The target is a DUF2511 domain-containing protein from Enterobacterales.

Target sequence: MPMKKLLSVLLLTLISSQSFASEVITVSRREIGKQQWPLTREEIMLRCDKDGGLFAINDSTLMQYPLNAIAQQNVDQRKNQGQPISLIQADDPQQPGKKMNLSPLTSRAQALCGQ

Starting minibinder sequence: DEEIRKKIKEAFVKKALEYLKKGQELAKKNEKKKEKVKQEALDFLKESKKEFEKLGDEELEEWHKKLSKVFKKRFDEILSQ

Modelled complex:
């Protein structure tokens, strides 16, 4: 096994010792499509917590952004840190004054739950 | 190997967020447990630094260095509240 692949497996085993949360995945404007992509960033990480809370994560700041009511309640109750997703949400060019629909992200994050 | 880099970053972020959550849960409770979790988080950074250096990927190594600084700052802010 090449050394680089062996080291990658070792890093992945660090995450396999986790017992409660979903995997973290990365989604991008290229993968989702620019017409549906709702953020001002080119990429975002997504996670589903054990209780069904959905979060987006900025991998440059580790800031979490709640995507559903469960996650928002956890932030309000100080069980997680988080900031409003609207801070990184793009304006909807079809509806002035409104933000882009988040369903492309929430659907992908929801699919992580139970994993 | 963009896909491999992505997976490595995702694994690191998952573990880092778990430590931040542990710190958040302990922020106002038990000083001895706070210090233990802080030491575990620092050990995680030391061990991950060794693994990132073995990869020989300058982009990942720089990313890890920057994100480790962010992590330490966030962890300290959480524990000092």
């Amino acid at each position: 096994m090449p050394m680089k692949k062996l080291l990658s497996v070792l890093l992945l085993t660090l995450i396999s010792s986790q017992s409660f949360a979903s995997e973290v995945i990365t989604v991008s404007r290229r993968e989702i499509g620019k017409q549906q992509w709702p953020l001002t960033r080119e990429e975002i990480m997504l996670r589903c917590d054990k209780d069904g809370g959905l979060f987006a994560i900025n991998d440059s700041t580790l800031m979490q952004y709640p995507l559903n009511a469960i996650a928002q309640q956890n932030v309000d109750q100080r069980k997680n840190q988080g900031q409003p997703i609207s801070l990184i949400q793009a304006d909807d060019p079809q509806q002035p004054g409104k933000k882009m629909n988040l369903s492309p992200l929430t659907s992908r994050a929801q699919a992580l739950c139970g994993q | 190997d963009e896909e491999i880099r992505k997976k490595i970053k995702e694994a690191f972020v998952k573990k880092a967020l778990e430590y931040l959550k542990k710190g958040q849960e302990l922020a106002k409770k038990n000083e001895k447990k706070k210090e233990k979790v802080k030491q575990e988080a620092l050990d995680f950074l030391k061990e991950s630094k060794k693994e990132f250096e073995k990869l020989g990927d300058e982009e990942l190594e720089e990313w890890h260095k920057k994100l480790s600084k962010v992590f330490k700052k966030r962890f300290d802010e959480i524990l000092s509240q």

Every structure and binding outcome here is predicted from a modeled interface rather than measured.

## Step 1: L55→M

Q: Suppose the binder takes L55→M in helix 2. Is that an upgrade for predicted binding?

A: No, a large downgrade. L55 only grazes target K4 and S8, yet the methionine variant cannot be placed reliably on the target. Such light contacts do not explain the loss. L55 stays.

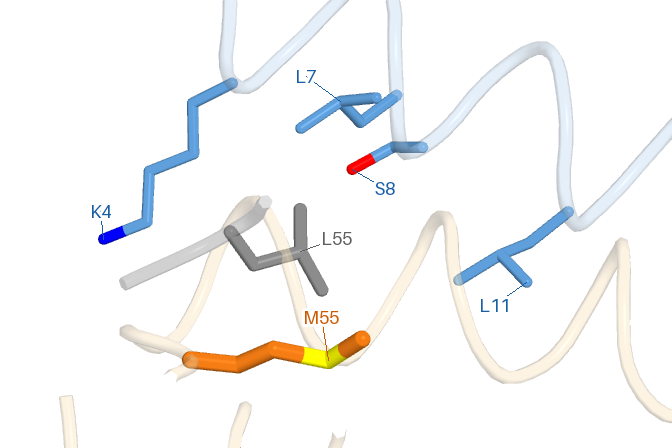
L55→M overlaid on the earlier complex near target K4, L7, S8 and L11, with the old side chain gray, the new one orange and target residues blue. Dashes in these pictures mark polar contacts in a single prediction; some don't hold up in repeat predictions, and the text doesn't count them.

## Step 2: A16→L

Q: Is A16→L, in the binder's helix 1, bad news for predicted binding?

A: No, it's good news. Alanine hardly reaches target L62, whereas leucine rests against it, probably burying more of that hydrophobic side chain. Binder V13 leaves target L62, but binder L17 and W63 gain contacts with target R47 and D59, respectively. L16 joins the baseline.

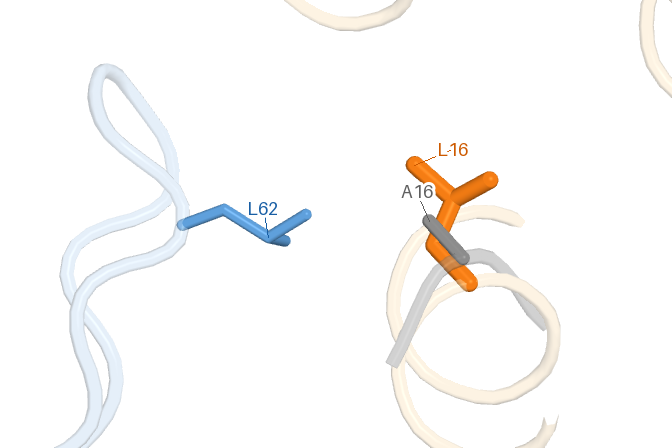
A16→L beside target L62.

## Step 3: F71→R

Q: How does predicted affinity respond to F71→R in the binder's helix 3?

A: It falls sharply. F71 lies against target L62, and with arginine no dependable complex emerges. A charged group likely suits this nonpolar spot poorly. F71 stays.

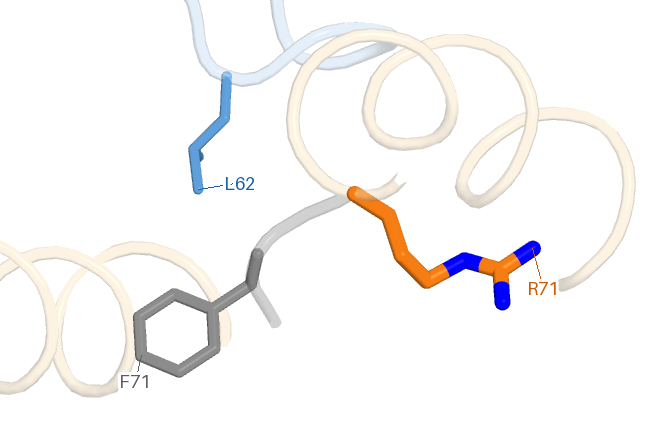
F71→R overlaid on the earlier complex beside target L62.

## Step 4: L17→Q and L67→D

Q: What is the predicted effect on binding of L17→Q in binder helix 1 with L67→D in helix 3?

A: Negative, and strongly so. L17 covers target R47, I57, L62 and Q64, while binder L67 meets target S60 and L62. The variant has no reliable placement. Polar groups probably disrupt this largely hydrophobic packing, though neither change can be blamed individually. Both leucines stay.

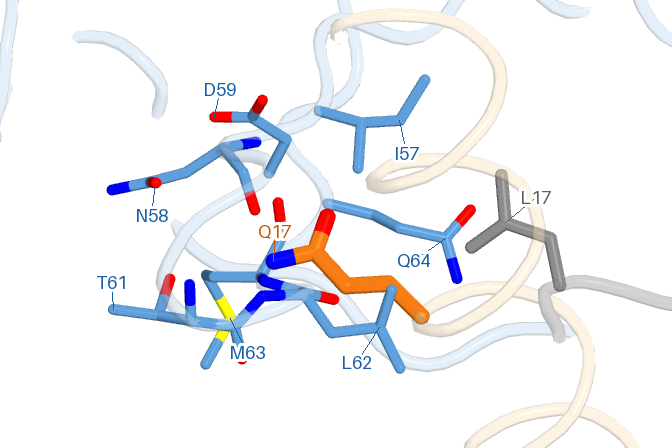
L17→Q overlaid on the earlier complex near target I57, L62 and Q64.

## Step 5: W63→Y

Q: Is W63→Y, in the binder's helix 3, a gain or a loss for predicted binding?

A: Seemingly neither. Tryptophan hydrogen-bonds to the backbone of target D59, while tyrosine both bonds to and leans on that residue. The binder shifts, bringing its V70 onto target L62 and its L17 off target R47. These trades may cancel, and W63 stays.

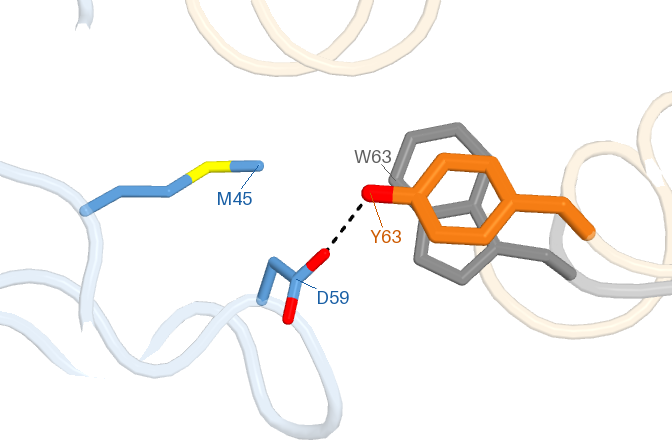
W63→Y near target M45 and D59.

## Step 6: K28→W

Q: Suppose a binder loop takes K28→W. Does that upgrade predicted binding?

A: Yes, it does. Lysine skims target Q77 and R78, and tryptophan skims only R78. Removing a positive charge near that arginine may relieve repulsion. Binder K14 also gains a hydrogen bond to the backbone of target A21. W28 is carried forward.

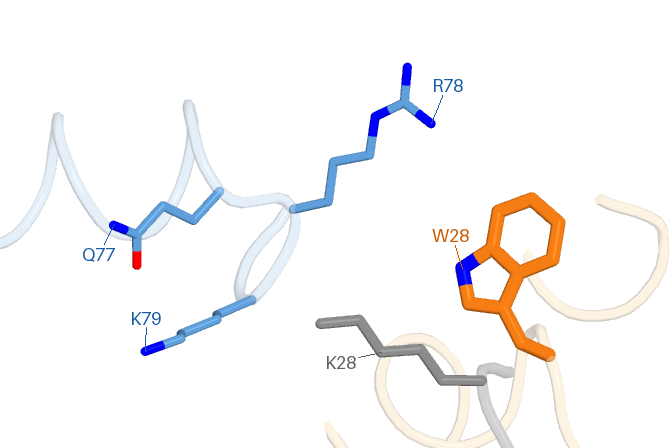
K28→W near target Q77, R78 and K79.

## Step 7: E18→A

Q: Is E18→A, in binder helix 1, bad news for predicted binding?

A: No, neither good nor bad. Alanine gives up a hydrogen bond to target S19 and makes no lasting contact, while binder V13 returns to target L62. The bond seems dispensable. The baseline keeps E18.

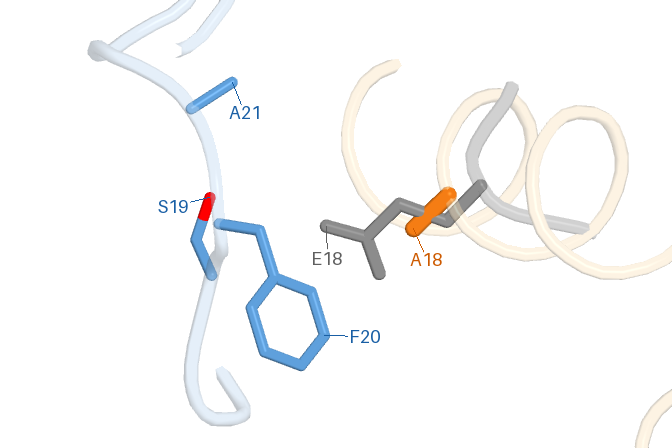
E18→A near target S19, F20 and A21.

## Step 8: I8→V

Q: What happens to predicted affinity with I8→V in binder helix 1?

A: It holds steady. The smaller valine keeps target L11 and L12 but loses target S8. New contacts elsewhere, including a salt bridge from binder K9 to target D59, may compensate. I8 stays.

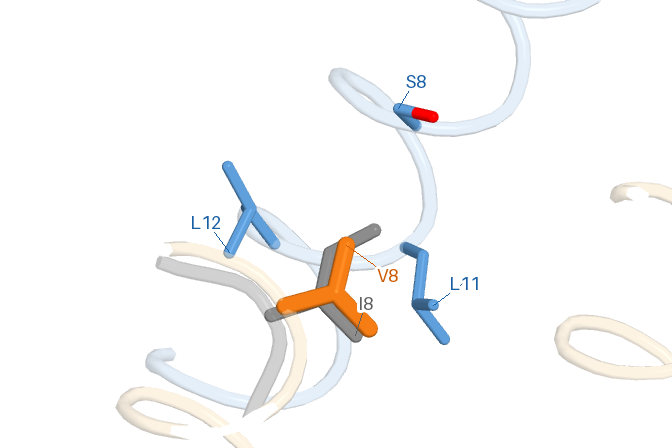
I8→V near target S8, L11 and L12.

## Step 9: K14→L

Q: What is the effect of K14→L, in binder helix 1, on predicted binding?

A: Neutral. Leucine retains target V24 but loses lysine's contact with target S19 and its bond to the backbone of target A21. Those extra contacts appear replaceable, perhaps because packing increases elsewhere along the helix. K14 stays.

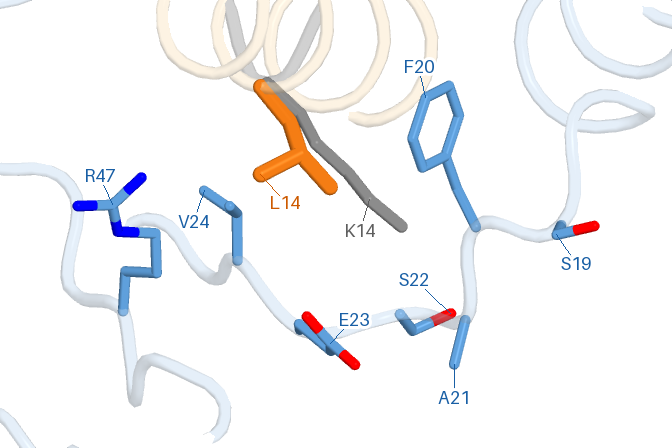
K14→L near target S19, A21, E23 and V24.

## Step 10: L20→R

Q: Would you call L20→R, in binder helix 1, a gain or a loss for predicted binding?

A: Seemingly a loss. Leucine sits against target L62. Arginine instead hydrogen-bonds to that residue's backbone and to target Q64, which binder L17 no longer touches. The new bonds may not repay the lost packing and the cost of partly burying a charge. L20 stays.

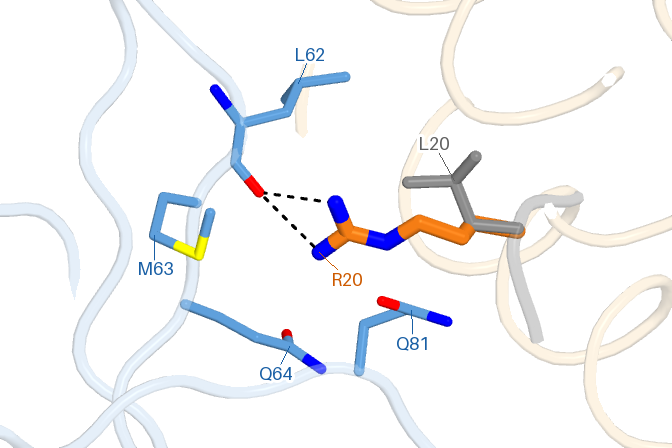
L20→R near target L62, M63, Q64 and Q81.

## Step 11: K34→F and W63→Y

Q: Suppose the binder takes K34→F in helix 2 and W63→Y in helix 3. Is that a predicted upgrade for binding?

A: Yes, an upgrade. Y63 again bonds to and rests on target D59, while binder position 34 has no lasting target contact before or after. Binder V70 gains target L62, and the backbone of binder R74 bonds to target Q81. W63→Y alone is neutral on an earlier baseline, so F34 may contribute, but the contacts do not show how. Both changes enter the baseline.

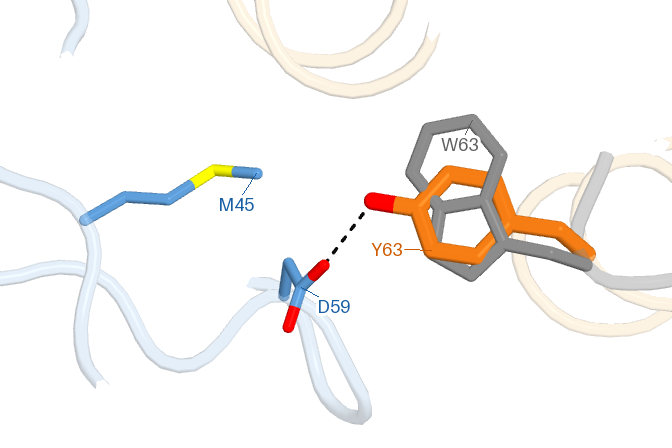
W63→Y beside target M45 and D59.

## Step 12: I8→V

Q: On this baseline, is I8→V in binder helix 1 bad news for predicted binding?

A: Yes, very bad news. I8 touches target S8 and L12, and with valine the binder finds no trustworthy placement. The contacts do not explain the contrast with step 8, which warns that tolerance on one baseline need not transfer to another. I8 stays.

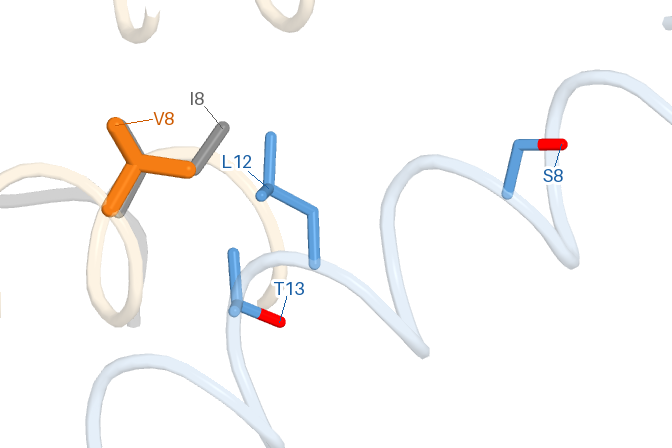
I8→V overlaid on the earlier complex near target S8, L12 and T13.

## Step 13: K6→I and R74→K

Q: How does predicted affinity respond to K6→I in binder helix 1 plus R74→K in helix 3?

A: It falls steeply. Isoleucine loses K6's salt bridge to target E31 and only brushes target T26. K74 keeps neither arginine's hydrogen bonds to target T61 and Q81 nor its contact with target M63, and the binder shifts. Either change could be responsible, and neither is kept.

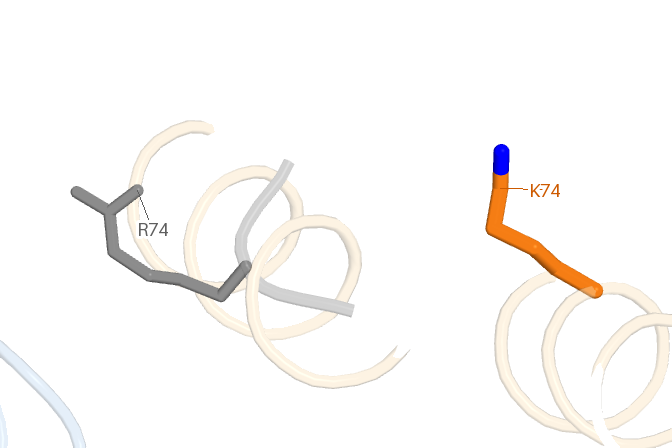
R74→K, with the old binder overlaid on the new placement.

## Step 14: E10→W

Q: What is the effect of E10→W, in binder helix 1, on predicted binding?

A: Negative, by a wide margin. Tryptophan keeps target V24 and I25 and adds target M45. It still bonds to target T26, but loses glutamate's bond to that residue's backbone. The binder shifts, and its K6 loses the salt bridge to target E31. The bulky ring plausibly pushes the helix out of alignment. E10 stays.

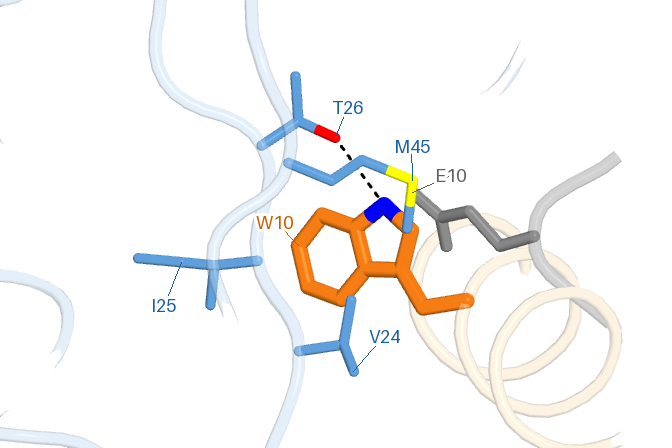
E10→W near target V24, I25, T26 and M45.

## Step 15: K15→Y

Q: Is K15→Y, in binder helix 1, a gain or a loss for predicted binding?

A: Seemingly a large loss. Neither side chain holds a target contact, yet the binder moves, pulling its I8 off target L12 and its Q24 out of packing with target R78 and K79. Local contacts do not explain the move. K15 stays.

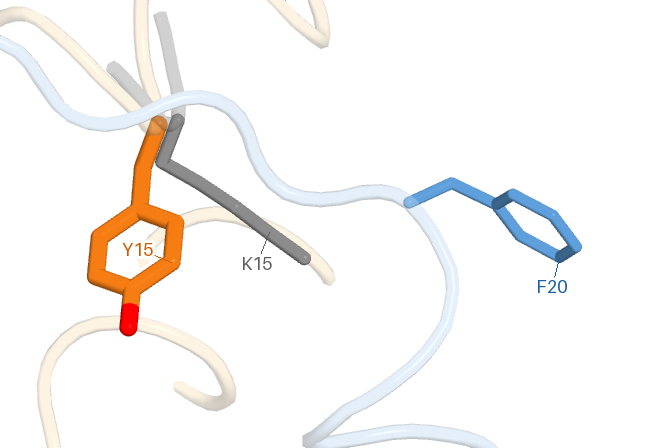
K15→Y near target F20.

## Step 16: L67→M

Q: Suppose binder helix 3 takes L67→M. Is that an upgrade for predicted binding?

A: No, more of a wash. Methionine keeps leucine's contact with target L62 and also reaches target D59. Either hydrophobic side chain seems adequate, and L67 stays.

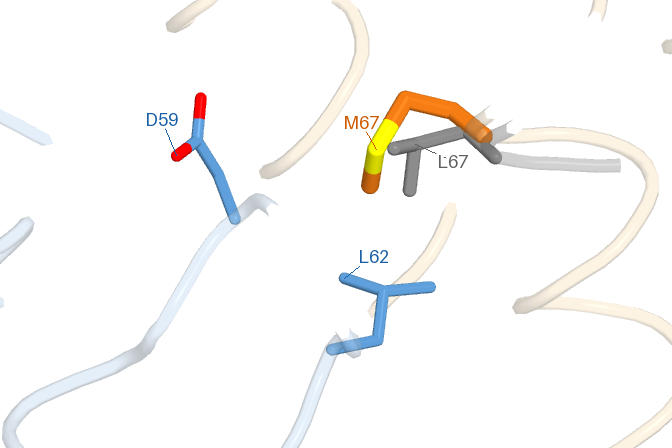
L67→M near target D59 and L62.

## Step 17: K14→A and L67→M

Q: Is K14→A in binder helix 1, paired with L67→M in helix 3, bad news for predicted binding?

A: No, neither good nor bad. Alanine still touches target V24 but loses the salt bridge that K14 now makes with target E23. M67 behaves as it does alone, suggesting that the bridge adds little. The baseline is unchanged.

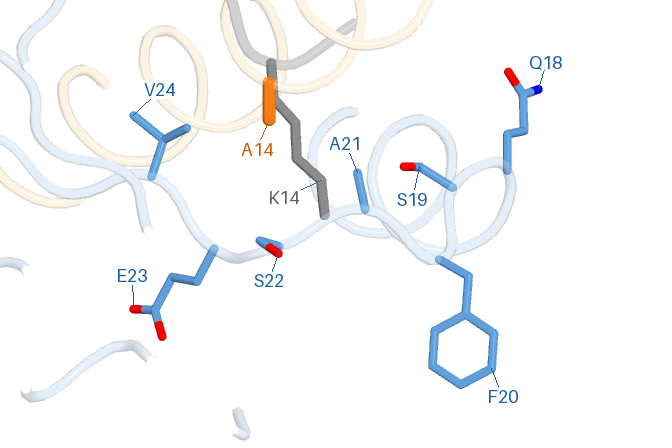
K14→A near target S22, E23 and V24.

## Step 18: V13→N

Q: What happens to predicted affinity with V13→N in binder helix 1?

A: It falls. Asparagine keeps valine's contact with target M45 and adds target D59, but binder Y63 loses its hydrogen bond to that aspartate. A polar amide may suit the methionine poorly and disturb the neighboring bond. V13 stays.

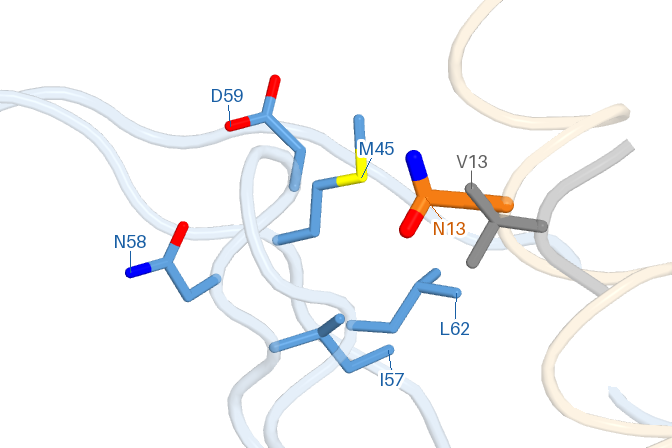
V13→N near target M45, I57, D59 and L62.

## What this target wants

The best design comes from step 11 and carries A16→L, K28→W, K34→F and W63→Y. Its predicted binding is far better than the start's, and its interface is modeled with confidence.

Final sequence: DEEIRKKIKEAFVKKLLEYLKKGQELAWKNEKKFEKVKQEALDFLKESKKEFEKLGDEELEEYHKKLSKVFKKRFDEILSQ

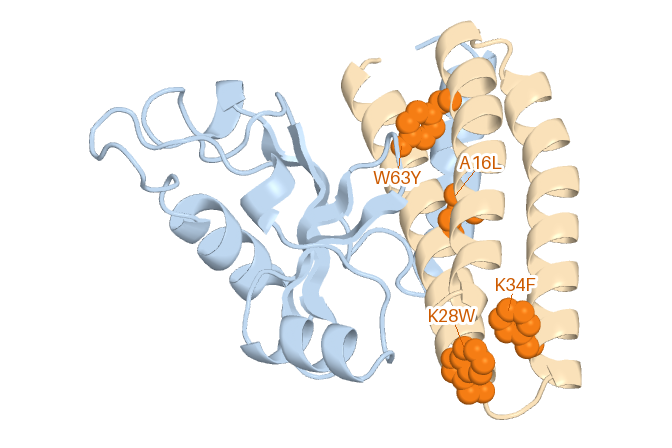
The final complex, with the target pale blue, the binder pale orange and side chains that differ from the start as orange spheres.

The predictions favor hydrophobic cover for target L62, supplied by binder L16, V70, F71 and leucine or methionine at 67. Binder V13 and L17 extend that surface to target M45 and I57.

Around it, the favored design has well-placed polar groups: binder K6 pairs with target E31, binder E10 with target T26, binder Y63 with target D59, and binder R74 with the backbone of target T61. Near target R78, uncharged tryptophan is preferred to lysine at binder position 28. Binder positions 14 and 18 tolerate the replacements tried.

The predictions argue against polar or charged groups in the hydrophobic patch, as at binder positions 13, 20 and 71, and against a bulky ring at 10. They also favor keeping binder I8, K15 and L55, where a change can cost far more than the contacts suggest.